The target was a DUF2007 domain-containing protein from Dehalococcoidia, possibly a single domain of it, with the sequence: MIEVYKAKGELEAQIIKGMLDSYNIPSVLRSNAASSVHSFVFDGMGEVRVMVPESFAEEATNIINAEYQSDSLKQQEEE

Its site comprised two helical stretches and neighbouring loops. The starting design was a helical minibinder of 85 residues: NNKKEKKKKLFAALLNRVKGLLNYLNSLDDNSEIVEEIKAMIEELIEEIKEALKKDDFSDETTKKIFRKTRKIIKILEKYAKEKQ

Co-folded model of the target and the binder:
Amino acid sequence: MIEVYKAKGELEAQIIKGMLDSYNIPSVLRSNAASSVHSFVFDGMGEVRVMVPESFAEEATNIINAEYQSDSLKQQEEE
Amino acid sequence: NNKKEKKKKLFAALLNRVKGLLNYLNSLDDNSEIVEEIKAMIEELIEEIKEALKKDDFSDETTKKIFRKTRKIIKILEKYAKEKQ
Repeated sequence: MIEVYKAKGELEAQIIKGMLDSYNIPSVLRSNAASSVHSFVFDGMGEVRVMVPESFAEEATNIINAEYQSDSLKQQEEE
Repeated sequence: NNKKEKKKKLFAALLNRVKGLLNYLNSLDDNSEIVEEIKAMIEELIEEIKEALKKDDFSDETTKKIFRKTRKIIKILEKYAKEKQ
């Protein structure tokens, strides 16, 4: 299992996992602390590592960059 | 269109999750400007996701708009969490 993204909290982590699921890429979420429903605002927006099998790592990274991280800031840099 | 159906499921799950977040924020006894800003952004995101689901619109353009707004909300949530520490 290889880390392909460091999510800021559980909400972002679930988005990345759901997106990879839509491409049939298996993933697991690994966090440094136990999550709870009350804590998703106060878990310090803790890091959640999105992990995929090595064979999927390049595809997963490409999808995340193209579909999730392609915001206006990234598009401006391409100029 | 297996990819489209999976994007539908992603957006439906995201919708439910941000509705839950809005309900949580509404339950707080915190009327600060940052909480009101987060609520307003979530309400906008909810409407954008509902419109995409209604129109069956999961184009890259629509997906990028929804993800961009979600990332903005995450940034402000991070700011809010720091202020409460």

All structures and outcomes here came from computation, and no affinity was measured. The binder's first and third helices faced target Leu11, Ile15 and Tyr68, with Phe40, Val41, Phe42 and Met45 in a loop to one side. Each round altered the working design, the best so far; substituted residues always belong to the binder.

Round 1 put alanine in place of Ile74, glycine in place of Glu78 and aspartate in place of Ala81. Ile74 had rested against target Lys8, Leu11 and Glu12, Glu78 had paired with Lys8, and Ala81 had grazed Val41 and Met45. The modelled interaction got weaker. No reliable pose emerged, perhaps because the shortened side chains left the third helix poorly anchored.

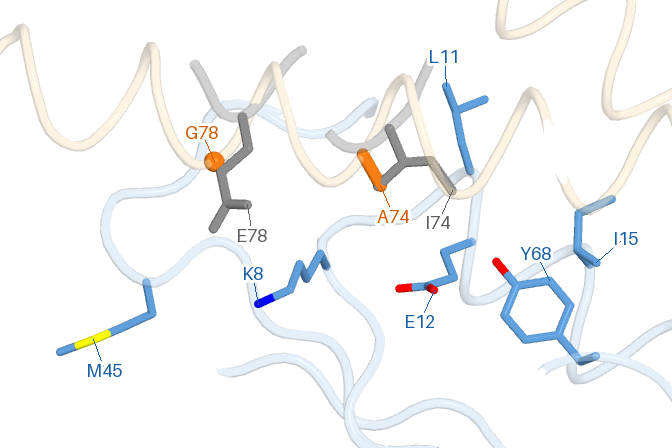
Ala74 and Gly78 near target Lys8, Leu11, Glu12 and Met45, with old side chains gray, new ones orange and target residues blue. Here and below, any dashes link polar atoms that lie close in one sampled model; the text follows the consensus of the predictions, so the two can differ.

Round 2 introduced phenylalanine in place of both Leu21 and Tyr80, and serine in place of Asp60. Leu21 had touched target Phe40, Asp60 lay near the like-charged Glu67, and Tyr80 had no regular partner. This was a poorer predicted binder. Without a dependable pose, crowding at position 21 was only a conjecture.

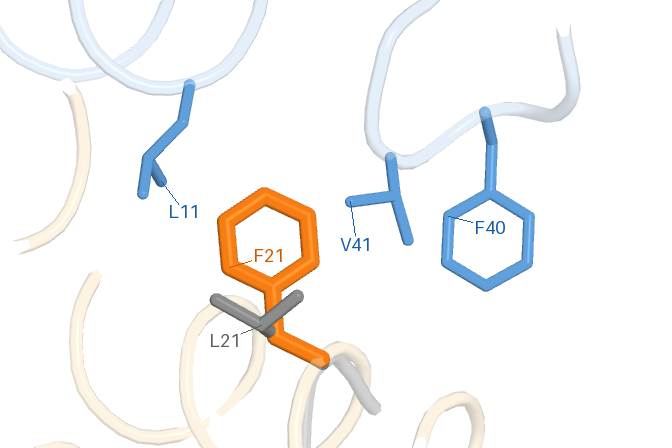
Phenylalanine in place of Leu21, with target Leu11, Phe40 and Val41.

In round 3 came tyrosine in place of Arg17, which had bridged to target Glu10, methionine in place of Leu21 beside Phe40, and proline in place of Asp60 near Glu67. Predicted affinity hardly moved. The salt bridge disappeared, but Met21 reached target Leu11 and the charge repulsion went, so gains may have offset losses.

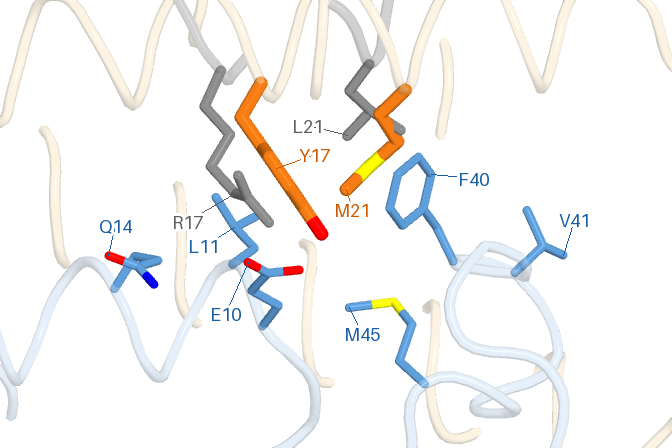
Tyr17 and Met21 with target Glu10, Leu11, Gln14 and Phe40.

Round 4 tested lysine in place of Leu21, tyrosine in place of Leu77 and glutamine in place of Ala81. The leucines had contacted target Phe40 and Met45 respectively, while the alanine skimmed the same loop. Modelled binding stayed level. Lys21 paired with target Glu10 and hydrogen-bonded to Val41's backbone, and Tyr77 met Phe42, apparently an even exchange of contacts.

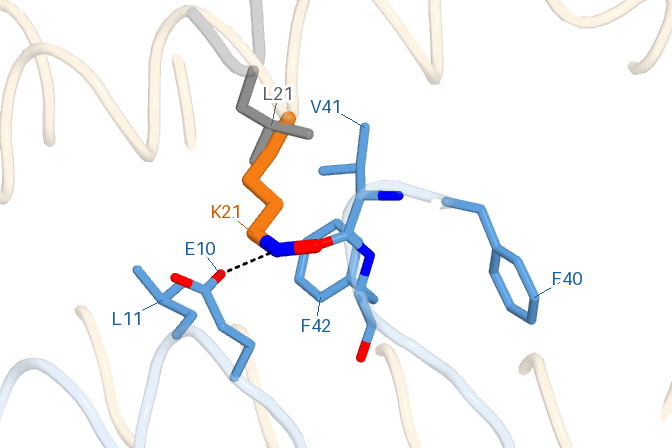
Lysine in place of Leu21, with target Glu10, Leu11, Val41 and Phe42.

Round 5 placed arginine at Lys6, leucine at Arg17 and glutamate at Tyr24. These had respectively contacted target Asp21, Ser22 and Asn24; Glu10, Leu11 and Gln14; and Phe40 and Val41. The modelled interaction got stronger, and this became the working design. Arg6 bonded to target Ser22's backbone, Leu17 lay between Leu11 and Phe40, and Glu24 hydrogen-bonded to Ser39 and the backbone of Phe40 and Val41. A carboxylate suits exposed backbone amides, and with added hydrophobic contact it plausibly secured the loop.

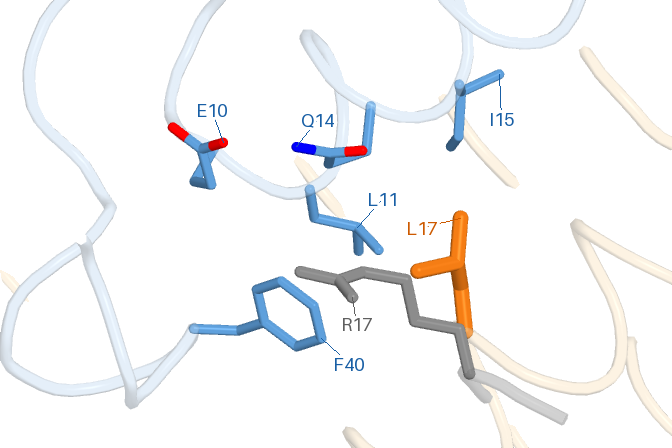
Leucine in place of Arg17, with target Leu11, Gln14 and Phe40.

Round 6 used aspartate in place of the loop-binding Glu24, arginine in place of Lys64 beside target Ser70, and glutamine in place of Glu78 against Lys8 and Met45. The variant was about as likely to bind, by the model. Arg64 and Gln78 kept those neighbours, whereas the shorter Asp24 lost the hydrogen bonds, suggesting that they were not indispensable.

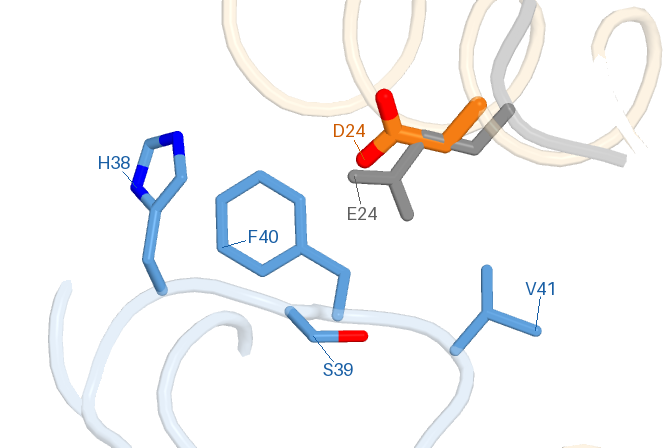
Aspartate in place of Glu24, with target Ser39, Phe40 and Val41.

Round 7 brought aspartate in place of Leu14, alanine in place of Glu24 and phenylalanine in place of Arg71, residues that had engaged target Ile15, the loop and Tyr68 respectively. Predicted affinity was far lower. No trustworthy pose remained; burying a charge against Ile15 was a likely cost, though all three contacts were altered together.

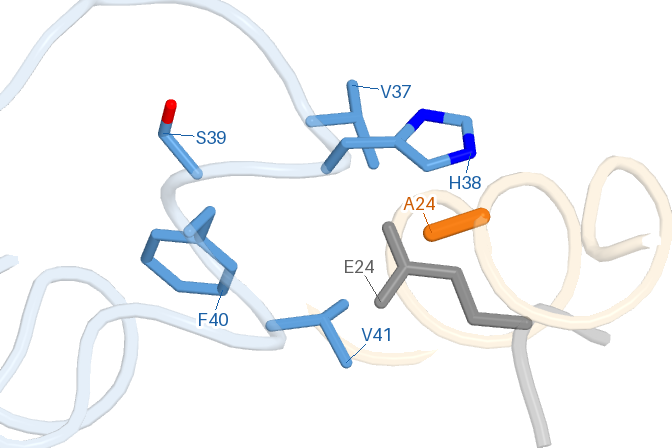
Alanine in place of Glu24, with target Ser39, Phe40 and Val41.

Round 8 tried glycine in place of Leu10, lysine in place of Leu14 and valine in place of Leu17. The leucines had covered target Met19, Ile15, Leu11, Gln14 and Phe40. These substitutions were predicted to diminish binding sharply. The pose again became uncertain, probably because the helix had lost much of its hydrophobic face.

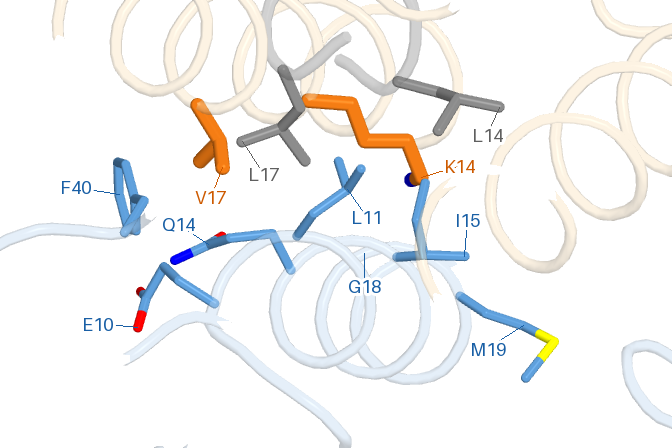
Lys14 and Val17 with target Leu11, Gln14, Ile15 and Phe40.

Round 9 set glutamate in place of Gly20, methionine in place of Phe67 and valine in place of Thr70. Gly20 had lacked a partner, Phe67 had touched target Met19, Glu67 and Tyr68, and Thr70 had brushed Ile15 and Tyr68. The result, a better predicted binder, was carried forward. Glu20 reached target Phe40, Met67 retained Met19 and Tyr68, and Val70 settled against Tyr68, while binder Arg71 gained a salt bridge to Asp71. Exchanging threonine's hydroxyl for a methyl probably suited this nonpolar patch.

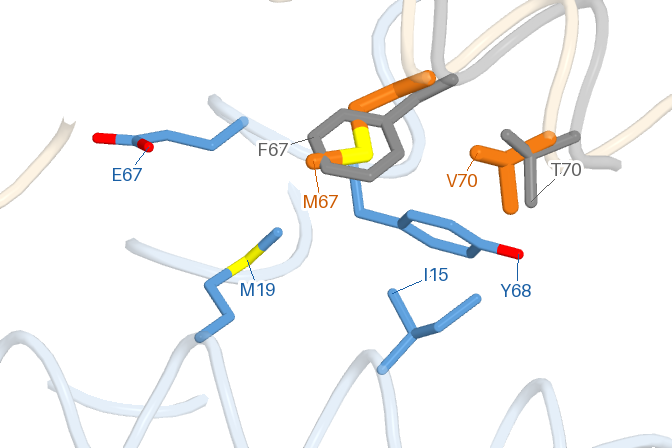
Met67 and Val70 with target Ile15, Met19 and Tyr68.

Round 10 combined arginine in place of Lys7, proline in place of Leu17 and tyrosine in place of Arg68. Leu17 had leaned on target Gln14 and Ile15; the others had only grazed Glu67 and Asp71 respectively. Predicted affinity was essentially unchanged. Arg7 formed a salt bridge with target Glu67, possibly compensating for the scant contact of Pro17.

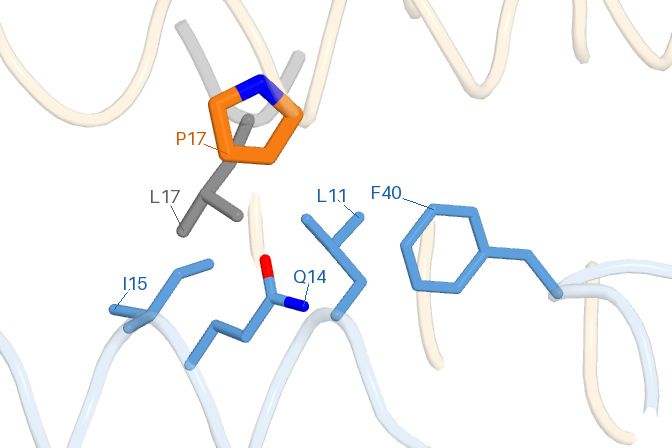
Proline in place of Leu17, with target Leu11, Gln14, Ile15 and Phe40.

Round 11 involved serine in place of Thr63 and arginine in place of Lys64, both marginal contacts, and valine in place of Ile74 against target Lys8, Leu11 and Glu12. The modelled interaction held steady. Val74 retained only Glu12, so a somewhat smaller branched residue seemed tolerable.

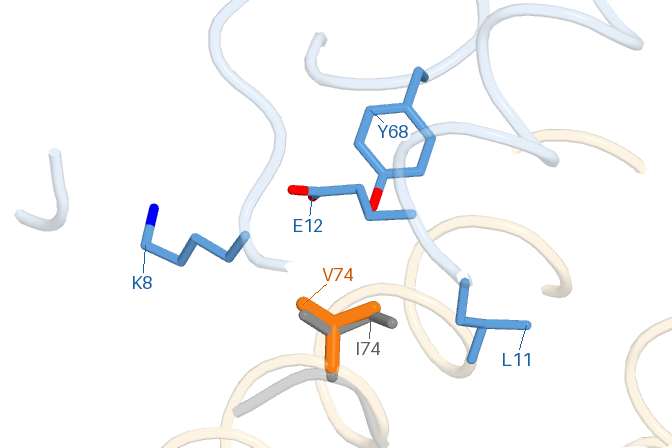
Valine in place of Ile74, with target Lys8, Leu11 and Glu12.

Round 12 put isoleucine in place of Leu14 against target Ile15, leucine in place of the noncontacting Glu48, and glutamine in place of Glu78 beside Lys8. The set was predicted to boost binding and was adopted. Ile14 kept its partner, Leu48 stayed off the target, and Gln78 hydrogen-bonded to the backbone of Lys8 and Met45. An amide can both donate and accept such bonds, but this glutamine had brought no evident gain in round 6, so context probably mattered.

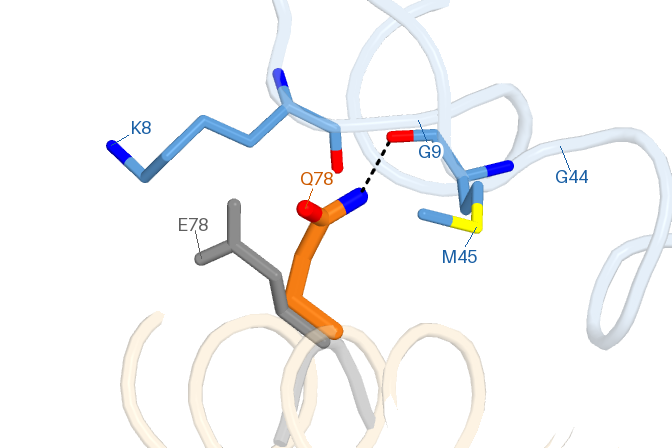
Glutamine in place of Glu78, with target Lys8, Gly9 and Met45.

Round 13 examined lysine in place of Ala12 and alanine in place of Asn23, neither a steady contact, with lysine in place of Arg71, which had held target Tyr68 and Asp71. Predicted binding was much the same. Lys71 lost the salt bridge but kept its hold on Tyr68, perhaps the more useful partner.

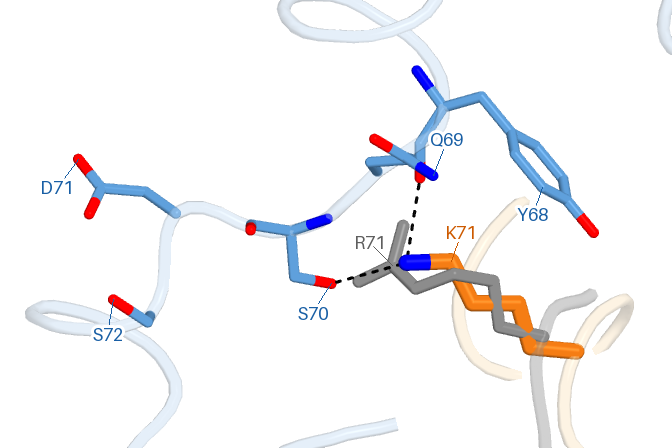
Lysine in place of Arg71, with target Tyr68 and Asp71.

Round 14 introduced phenylalanine in place of Arg6, tyrosine in place of Glu24 and glutamate in place of the noncontacting Lys72. Arg6 had bonded to target Tyr23 and Glu67, and Glu24 to the loop. This variant was less likely to bind, by the model. Phe6 touched target Ser22 and Asn24, and Tyr24 only Val41; losing polar bonds at both positions probably outweighed the aromatic contact.

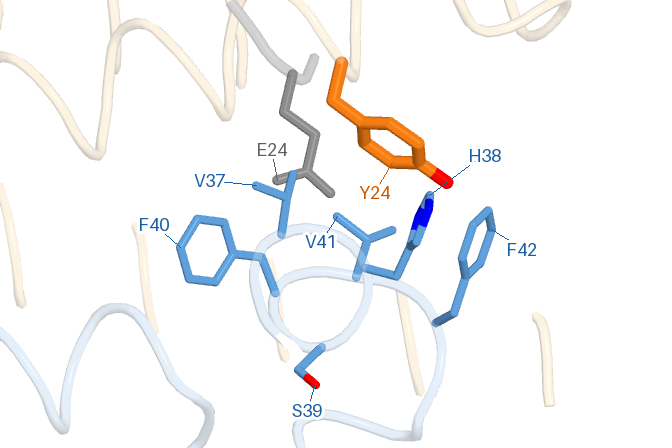
Tyrosine in place of Glu24, with target Ser39, Phe40 and Val41.

Round 15 placed arginine at both Lys7 and Lys64, and histidine in place of Leu10. The lysines had lightly touched target Glu67 and the Ser70 region respectively, and Leu10 had rested on Met19. Predicted affinity was higher, making this the working design. His10 hydrogen-bonded to the backbone of target Ile15 and Met19 and lay against Gly18, Arg7 took over the Glu67 salt bridge from binder Arg6, and Arg64 remained peripheral. Both arginines had appeared in neutral rounds, which pointed tentatively to histidine, whose flat, polar ring could fit over a glycine.

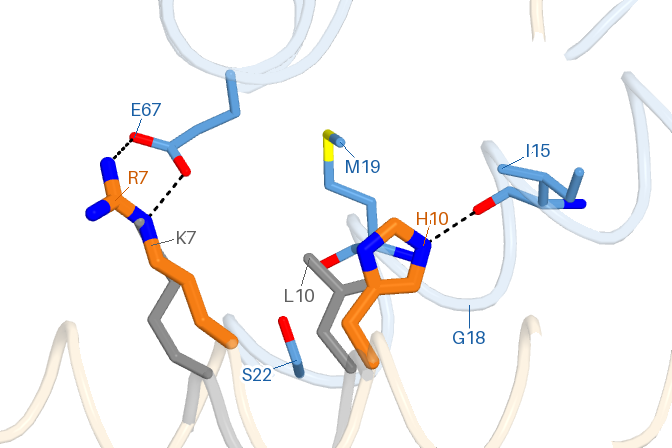
His10 and Arg7 with target Ile15, Gly18, Met19 and Glu67.

Round 16 tested isoleucine in place of both Arg7 and Gln78, and asparagine in place of Arg64. Arg7 had paired with target Glu67, Gln78 had bonded to Lys8 and Met45, and Arg64 had skimmed Ser70 and Asp71. The modelled interaction weakened. Ile7 lost contact, Asn64 met target Leu73, and Ile78 merely touched Lys8. As binder Arg6 recovered the Glu67 bridge, the missing backbone bonds were a plausible cause, although contacts with Tyr68 and Asp71 also lapsed.

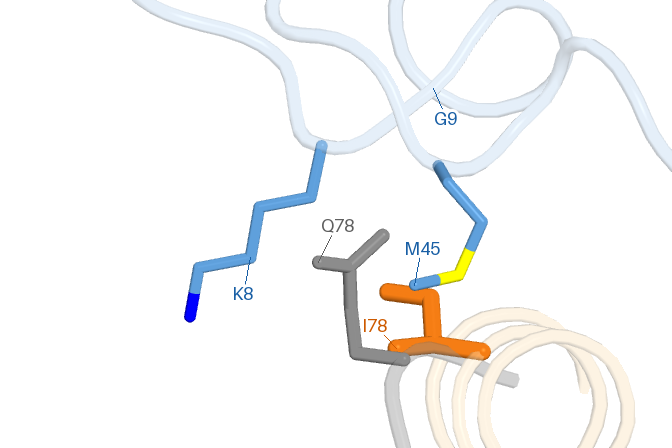
Isoleucine in place of Gln78, with target Lys8, Gly9 and Met45.

The best design was therefore that of round 15, incorporating rounds 5, 9 and 12. It was a far better predicted binder than the start, with a confidently modelled interface and the sequence: NNKKERRKKHFAAILNLVKELLNELNSLDDNSEIVEEIKAMIEELIELIKEALKKDDFSDETTRKIMRKVRKIIKILQKYAKEKQ

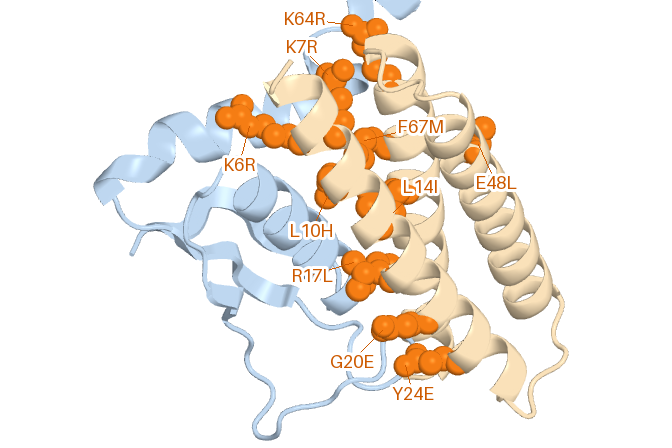
The final complex, with the target pale blue, the binder pale orange and side chains differing from the start as orange spheres.

Although no substitution was tested alone, the predictions favored a hydrophobic centre: isoleucine or leucine at binder position 14 against target Ile15, leucine at 17 and 21 by Phe40, methionine at 67 and valine at 70 against Tyr68, and a branched residue at 74. Around it they favored polar groups that reached the target's backbone, namely histidine at 10, glutamate at 24, arginine or lysine at 71 and glutamine at 78, with arginine at 6 or 7 facing target Glu67. They argued against combinations that charged position 14, shrank 74 and 78 to alanine and glycine, or traded the polar contacts at 6, 24 and 78 for aromatic or aliphatic side chains.